Antibody variants against a P-type ATPase from Alcaligenaceae

A binder at this site has to cover small hydrophobic side chains on two helical stretches while accommodating the charged residues and loop backbone beside them. Burying nonpolar surface generally pays, but polar groups that lose their water need new partners. The target is a HAD-superfamily, subfamily IC P-type transporting ATPase from Alcaligenaceae, possibly just one domain of it, and the binder is an antibody Fv. All structures and binding effects here are computed predictions, not measurements.

Target sequence: MQIGVLKLAGLETEQCAATLAGALKAINGVNAVEVSFKNSKATVSFNEDQVSSQRLQVAVEDAGYQIAKPVHGEDGACCGGCGG

Starting design: VH: EVQLVESGGGLVQPGGSLRLSCAASGFTFSIFRMNWVRQAPGKGLEWVGEIRTKAHSYTTHYAESVKGRFTISRDDSKNSLYLQMNSLKTEDTAVYYCARLNRWKYKDDSGKPDGSPWGQGTTVTVSS VL: DIVMTQTPLSLSVTPGQPASISCKSSQSLLQLNEGYFLNWVLQKPGQSPQRLIYEASLRDSGVPDRFSGSGSGTDFTLKISRVEAEDVGVYYCMQNKENYTFGQGTKLEIK

Predicted structure:
């Protein structure tokens, strides 16, 4: 059991946050989800034997939302190398 | 239990139009992109197109063979997916499937694994 | 579009013997840092297609462990360690990276 934090982009409303929470909770292996519209973050409790944090990112994109690109540190400094 | 049920197939002449429907149940329809896939008699599976969610402004993408003639739409309040087919050709004769085509493993409203659901298909015959 | 090429297009296999199907994509199907946008789908006679394998190597629920998927990048393989009578049907590889596409299908027959 692990906790993953996903930084999000493109959350425009509280309804979008609720919809994303439903999408993440639908993933097999996910136990609990909290999406913070204010903080643009999803906090996910999941079974690491059934799903990985990287695959959670695919599910966010499948749901129609965006993962904020990885950066060094919390303050959003550009790091390059987000892939893709 | 997750179900996808297609309807609206039938016999139509070349140049005609048909509208297919797909009713979804057992999962939160509005959070998934949806797809149409067809299979001509004795042939393989051919992706027809997709429609994305509200978060992606319901953007659609189509196979080249149907672009400009087919339009995919959805009504999230009715858990329904649609395929409007115009300017039909004999080569559009096929069984048309509604499918989710998941990238991952999901669970249904009961918490059970749901696979990557496909409907049973509806048959379109374009013949004079 | 990403082109998916399957070989062989037809297999005839004695029950209990192994079978192997190859799928090659025109572009890498890599998903972020791990996994692949590669699926194997079986259509049994008279039935709708059903997913067997996702992420190139992971079995869906209820799929027997005699089915295994492998591969990376652009080259993927589905193996059946011991073919049984209920395995007859057409096997498709499908990419769901972008504008989803299927291989041509491989028809598996007994004998």
């Amino acid at each position: 059991m692990q906790i993953g934090v996903l930084k999000l982009a493109g959350l425009e409303t509280e309804q979008c946050a609720a919809t994303l929470a439903g999408a993440l909770k639908a993933i097999n292996g996910v136990n609990a989800v909290e999406v913070s519209f204010k903080n643009s973050k999803a906090t996910v409790s999941f079974n690491e034997d059934q799903v990985s944090s990287q695959r959670l990112q695919v599910a966010v994109e499948d749901a129609g939302y965006q993962i904020a690109k990885p950066v060094h540190g919390e303050d959003g400094a550009c790091c390059g190398g987000c892939g893709g | 239990e997750v179900q996808l049920v297609e309807s609206g197939g039938g016999l139509v002449q070349p140049g005609g139009s048909l509208r297919l429907s797909c009713a979804a149940s057992g999962f939160t329809f509005s959070i998934f992109r949806m797809n149409w896939v067809r299979q001509a008699p004795g042939k393989g599976l051919e992706w027809v197109g997709e429609i994305r969610t509200k978060a992606h402004s319901y953007t659609t993408h189509y196979a080249e063979s149907v672009k400009g003639r087919f339009t995919i739409s959805r009504d999230d309040s009715k858990n329904s997916l649609y395929l409007q087919m115009n300017s039909l050709k004999t080569e559009d004769t096929a069984v048309y499937y509604c499918a989710r085509l998941n990238r991952w493993k999901y669970k249904d409203d009961s918490g059970k694994p749901d696979g990557s659901p496909w409907g049973q298909g509806t048959t379109v015959t374009v013949s004079s | 579009d990403i082109v998916m090429t399957q070989t062989p297009l037809s297999l005839s296999v004695t029950p209990g013997q192994p079978a192997s199907i190859s799928c090659k994509s025109s572009q890498s199907l890599l998903q972020l840092n791990e996994g692949y946008f590669l699926n194997w789908v079986l259509q049994k006679p008279g039935q709708s297609p059903q997913r067997l394998i996702y992420e190139a190597s992971l079995r869906d629920s209820g799929v027997p462990d005699r089915f295994s998927g492998s591969g990376s990048g652009t080259d993927f393989t589905l193996k059946i360690s011991r073919v049984e009578a209920e395995d007859v049907g057409v096997y498709y590889c499908m990419q769901n990276k972008e504008n989803y596409t299927f291989g041509q299908g491989t028809k598996l027959e007994i004998k």

Numbering runs sequentially along each chain, without an antibody numbering scheme. In the starting model, CDR-H3 lies along target residues K25 to V30 and reaches the helix carrying R55, V58 and D62. CDR-H1 meets target T19, A23 and D62, CDR-H2 sits by G64 and Y65, and the light chain approaches the stretch from S52 to V58. Each variant is built on and compared with the current lead, initially the starting design.

1. Heavy-chain H56N together with light-chain Q31Y gives a far better predicted binder. In CDR-H2, the histidine rests against target G64 and hydrogen-bonds to its backbone, whereas the asparagine only brushes E61 and G64. In CDR-L1, the tyrosine keeps the glutamine's contact with target V58 and adds a hydrogen bond to E61. A ring tipped with a hydroxyl plausibly suits a valine with a carboxylate nearby, but the substitutions arrive together, so neither can take the credit alone. Both are carried forward.

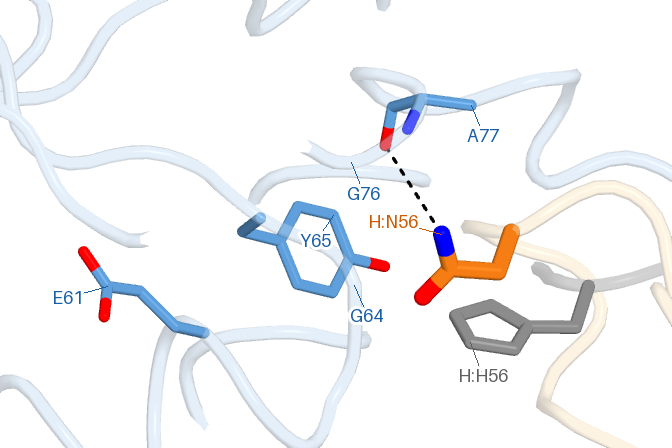
Heavy-chain H56N, with the old side chain in gray, the new one in orange, and target residues including E61, G64 and Y65 in blue. The close-ups each come from a single predicted structure, whose polar contacts are dashed; a bond that most other predictions lack is treated as absent in the text.

2. With light-chain G35F, the variant outperforms the current lead in silico. The CDR-L1 glycine hardly reaches target R55, while the phenylalanine lies against Q54, R55 and V58. The gain probably comes from covering the valine and the aliphatic stems of its polar neighbors. The heavy chain adjusts too: R33 gains a hydrogen bond to the backbone of target D62, W104 also bonds to D62, and T53 meets target A63, although K107 loses contact with target I27. This becomes the current lead.

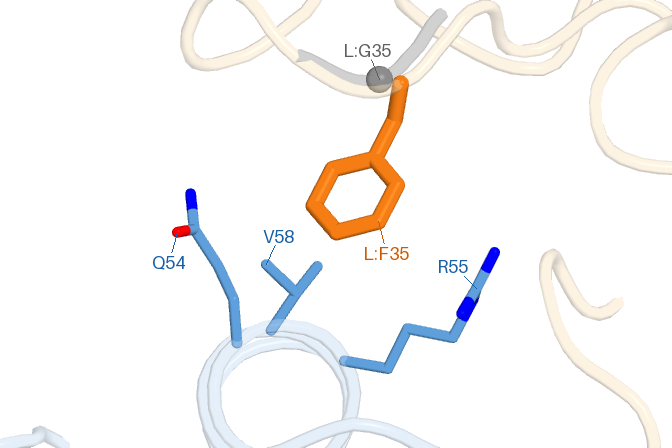
Light-chain G35F with target Q54, R55 and V58.

3. Light-chain E34M leaves predicted binding about the same. This CDR-L1 glutamate both touches target Q54 and hydrogen-bonds to it, and methionine keeps only the nonbonded contact. The hydrogen bond therefore seems to be worth little, perhaps because water serves the glutamine equally well. The glutamate stays.

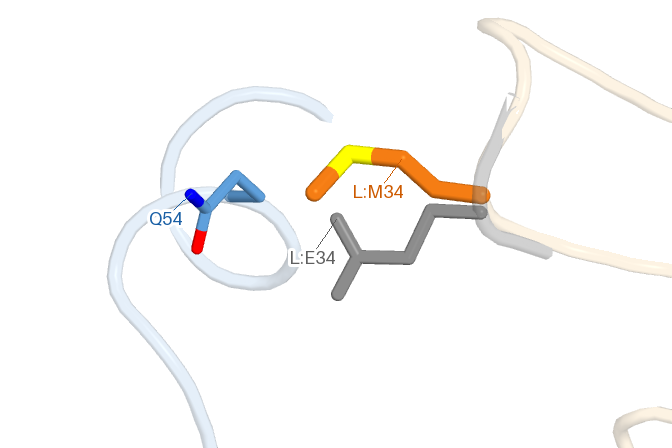
Light-chain E34M beside target Q54, with the old binder laid onto the new pose.

4. Pairing light-chain F35L with light-chain E55D yields a variant that is level with the current lead in silico. Leucine still covers target Q54 and R55 but no longer reaches V58, which light-chain F37 now contacts. In CDR-L2, the shorter aspartate preserves the salt bridge to target R55. Elsewhere, light-chain Y31 recovers a hydrogen bond to target E61 that comes and goes between models, light-chain L32 meets target Q54, and heavy-chain W104 loses its bond to target D62. Each substitution conserves its chemical class, which may explain the tie, though opposing effects could also cancel. Neither is kept.

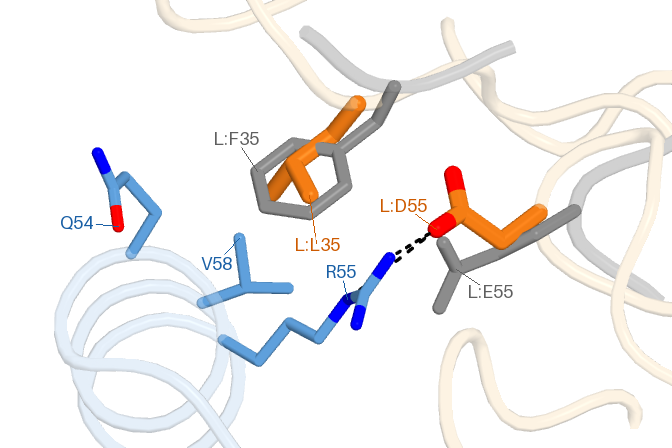
Light-chain F35L and E55D with target Q54, R55 and V58.

5. Light-chain F35R makes a far poorer predicted binder. The ring's contacts with target Q54, R55 and V58 give way to a positive charge close to R55. Heavy-chain T53 also loses contact with target A63, and heavy-chain W104 its bond to target D62. Charge repulsion on top of lost hydrophobic cover is the likely cause, consistent with leucine being tolerated in the paired variant. The current lead retains phenylalanine.

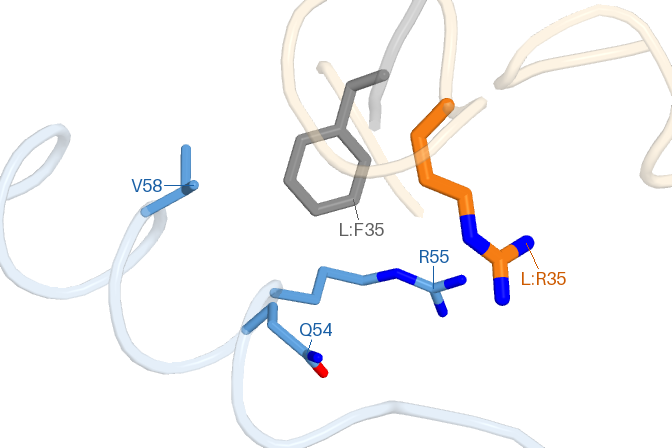
Light-chain F35R with target Q54, R55 and V58.

6. Heavy-chain S57Q makes no appreciable difference in silico. The CDR-H2 serine only grazes target G80 and G81 in the glycine-rich tail, and the glutamine finds no consistent partner. Such a tail is probably mobile, giving a longer polar side chain little to hold. The substitution is not carried forward.

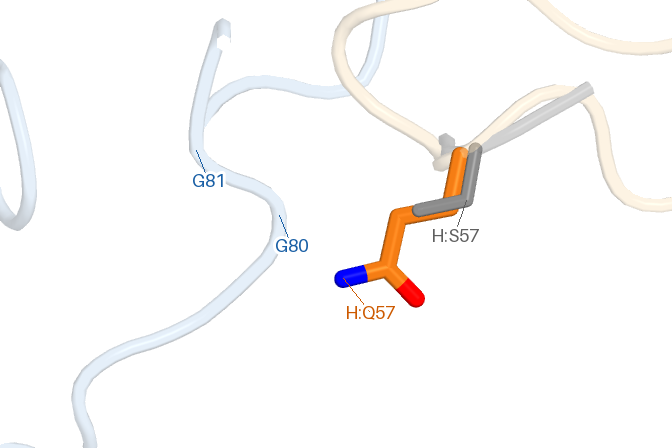
Heavy-chain S57Q with target G80 and G81.

7. The light-chain E34R variant is about as good a predicted binder as the current lead. Arginine lies against target Q54 and hydrogen-bonds to it, as glutamate does. A glutamine amide can both donate and accept hydrogen bonds, which may be why a full charge reversal is tolerated here, immediately beside a position where arginine is costly. The current lead is unchanged.

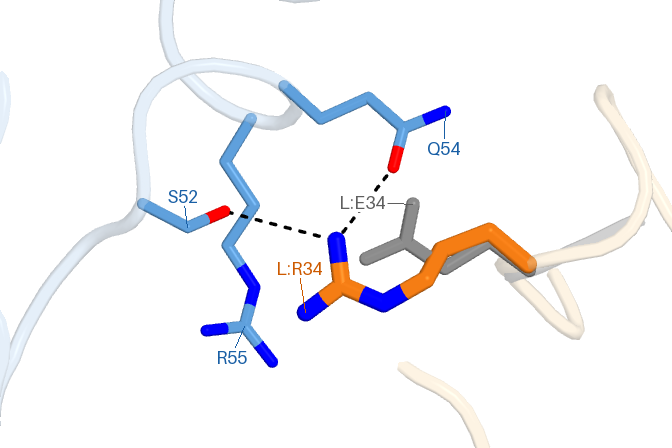
Light-chain E34R with target S52, Q54 and R55.

8. After heavy-chain K54Y, computed binding is essentially unchanged. The CDR-H2 lysine makes glancing contact with target G80, G81 and G83, and the tyrosine settles on no part of the target. An aromatic ring presumably needs an ordered surface to cover, and the tail does not appear to offer one. Lysine remains.

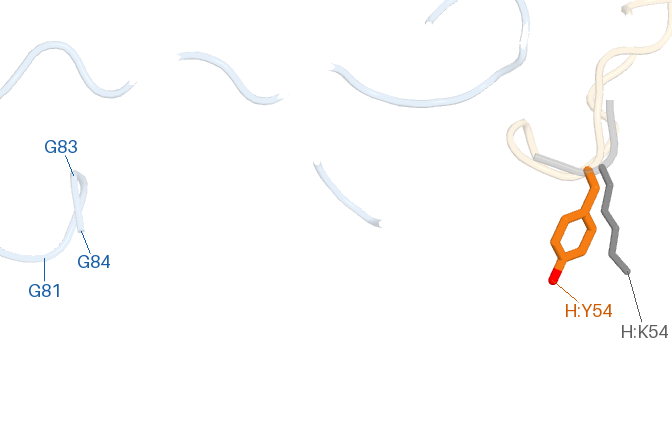
Heavy-chain K54Y with target G81, G83 and G84.

9. Heavy-chain R103N underperforms by a wide margin in silico. In the current lead, this CDR-H3 arginine forms a salt bridge with target D62. Asparagine is shorter and neutral, so loss of that pairing is the natural inference. However, the variant cannot be placed reliably on the target, and its new contacts are unknown. It is set aside.

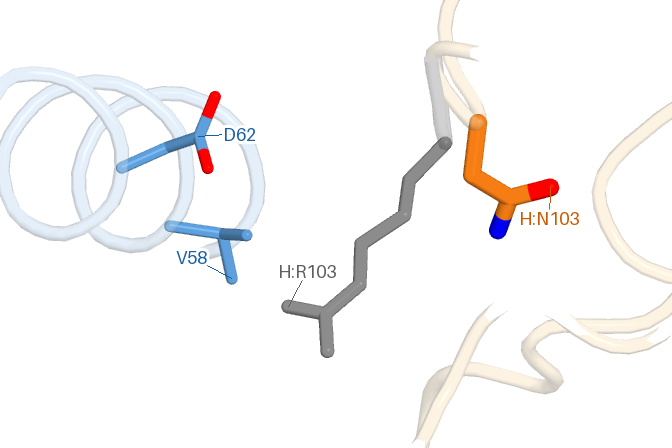
Heavy-chain R103N with target V58 and D62.

10. Light-chain E34S roughly matches the current lead in silico. Serine keeps a hydrogen bond to target Q54 but gives up the packing against it. Heavy-chain W104 loses its bond to target D62, and heavy-chain K107 its bond to the backbone of target K25, without evident cost. With acidic, basic, nonpolar and small polar residues all faring alike, light-chain position 34 looks permissive. Glutamate is retained.

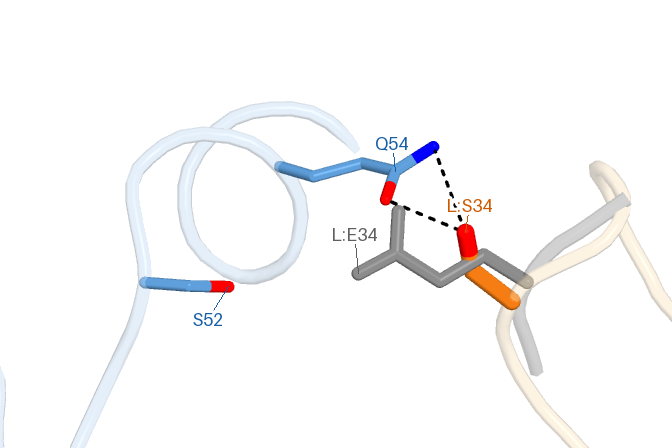
Light-chain E34S with target S52 and Q54.

11. Heavy-chain R103K produces a poorer predicted binder. Lysine preserves the salt bridge and also presses against target D62, so its own contacts do not explain the drop. Elsewhere, heavy-chain K54 meets target G83, and heavy-chain W104 loses its bond to target D62, a loss also seen in variants that tie. Charge alone appears insufficient, and the reach and planar hydrogen-bonding geometry of the guanidinium group may matter. Arginine stays.

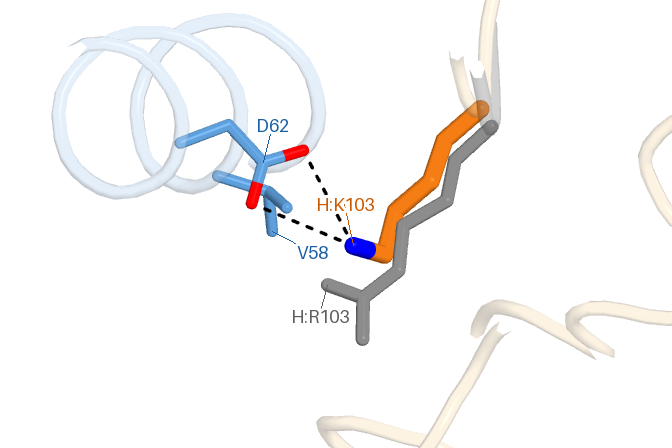
Heavy-chain R103K with target V58 and D62.

12. With heavy-chain S57T, the design is neither a better nor a poorer predicted binder. Serine's faint contact with target G80 and G81 is replaced by no persistent contact at all. As with glutamine here, the result suggests that this side chain contributes little to the interface. The current lead keeps serine.

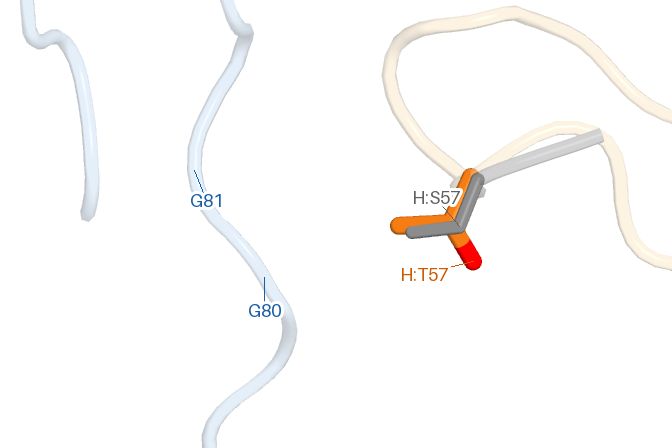
Heavy-chain S57T with target G80 and G81.

13. The heavy-chain K107M variant is a much poorer predicted binder. This CDR-H3 lysine hydrogen-bonds to the backbone of target K25 and V30 and rests against A26. Methionine keeps the main-chain hydrogen bond to target A26 and touches N28, but the bonds to K25 and V30 disappear, as does that between heavy-chain W104 and target D62. The lysine's ammonium group probably caps carbonyls exposed where the helix ends, something a thioether of similar length cannot do. The substitution is dropped.

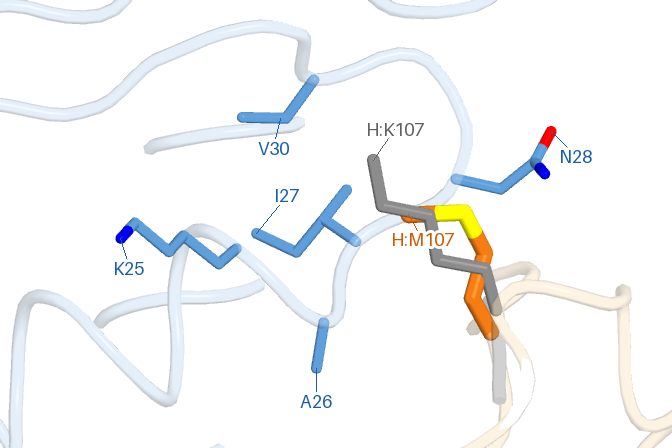
Heavy-chain K107M with target K25, A26, I27, N28 and V30.

14. Heavy-chain R103T falls far below the current lead in silico. Threonine has neither the length nor the charge to reproduce arginine's salt bridge with target D62. That is a plausible cause, though the modelled complex is too uncertain to show what threonine does instead. It is not adopted.

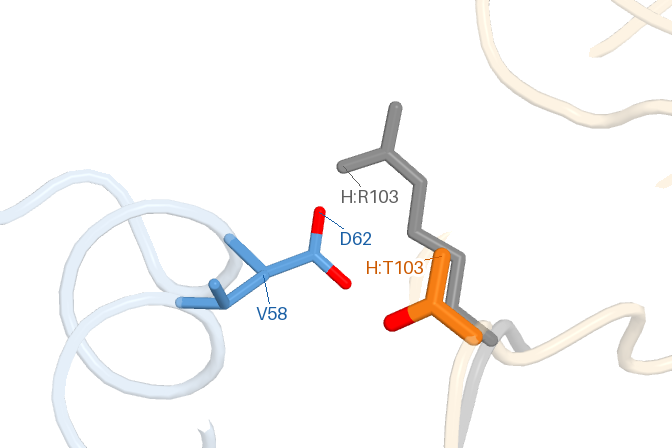
Heavy-chain R103T with target V58 and D62.

15. With heavy-chain R103H, the variant underperforms severely in silico. Histidine reaches target D62, but with a hydrogen bond in place of the salt bridge. Heavy-chain R33 loses its bond to the backbone of target D62, and heavy-chain W104 loses both its bond to D62 and its contact with target A59. A shorter, mostly neutral imidazole seems unable to hold this region together, so arginine is kept.

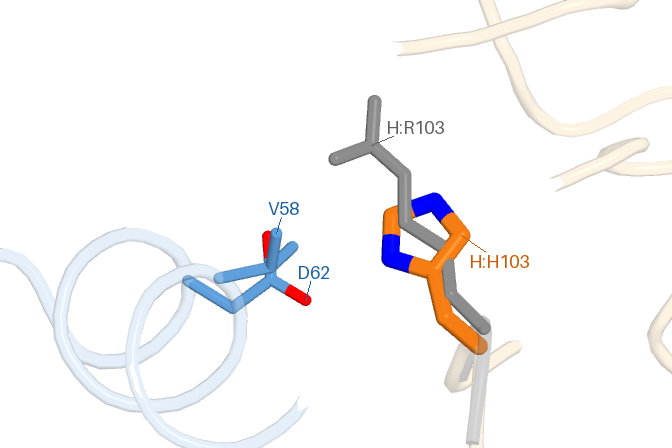
Heavy-chain R103H with target V58 and D62.

16. Heavy-chain W104L gives a better predicted binder. In CDR-H3, leucine covers target R55, V58 and A59 as tryptophan does, while giving up the hydrogen bond to D62. Meanwhile, heavy-chain K107 regains contact with target I27, light-chain Y31 bonds to target E61, and light-chain L32 meets target Q57. The smaller hydrophobe may let the surrounding loops seat more closely, and the indole's hydrogen bond appears dispensable. The substitution is carried forward.

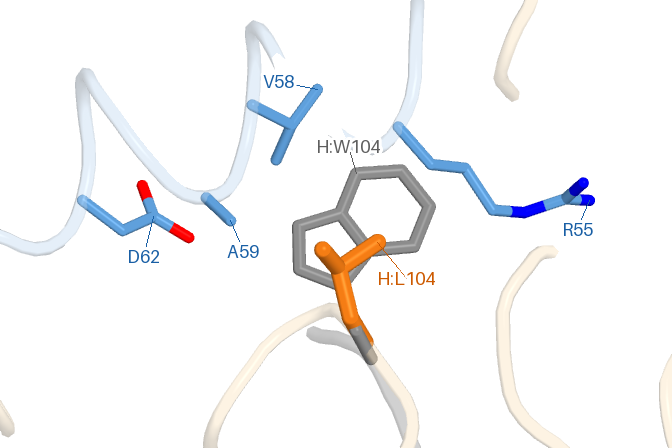
Heavy-chain W104L with target R55, V58, A59 and D62.

The best design of the series combines heavy-chain H56N and W104L with light-chain Q31Y and G35F. It is a far better predicted binder than the starting design, and its interface is modelled with confidence.

Final design: VH: EVQLVESGGGLVQPGGSLRLSCAASGFTFSIFRMNWVRQAPGKGLEWVGEIRTKANSYTTHYAESVKGRFTISRDDSKNSLYLQMNSLKTEDTAVYYCARLNRLKYKDDSGKPDGSPWGQGTTVTVSS VL: DIVMTQTPLSLSVTPGQPASISCKSSQSLLYLNEFYFLNWVLQKPGQSPQRLIYEASLRDSGVPDRFSGSGSGTDFTLKISRVEAEDVGVYYCMQNKENYTFGQGTKLEIK

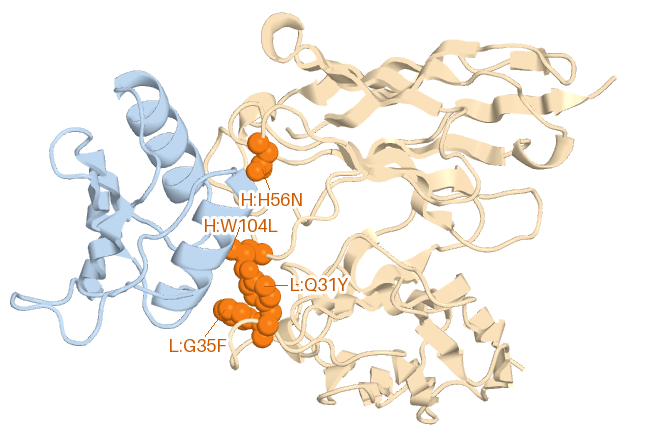
The whole final complex, with the target in pale blue, the binder in pale orange, and side chains that differ from the start as orange spheres.

The predictions favor hydrophobic cover around target V58, flanked by specific polar anchors. Heavy-chain position 103 needs arginine against target D62, with lysine falling short and asparagine, threonine and histidine far behind. Heavy-chain position 107 favors lysine, whose side chain can donate hydrogen bonds to the target backbone at K25 and V30. For the cover, leucine is preferred to tryptophan at heavy-chain 104, and phenylalanine to glycine at light-chain 35. Tyrosine at light-chain 31 spans target V58 and E61, though its benefit is seen only together with heavy-chain N56. Salt bridges from heavy-chain R33 to target D62 and from light-chain E55 to target R55 persist, but no variant tests their removal.

The predictions argue against a positive charge at light-chain 35, next to target R55, and against removing the charge from either CDR-H3 anchor. They show little to gain from the substitutions tried at light-chain 34, or at heavy-chain 54 and 57 beside the target's glycine-rich tail.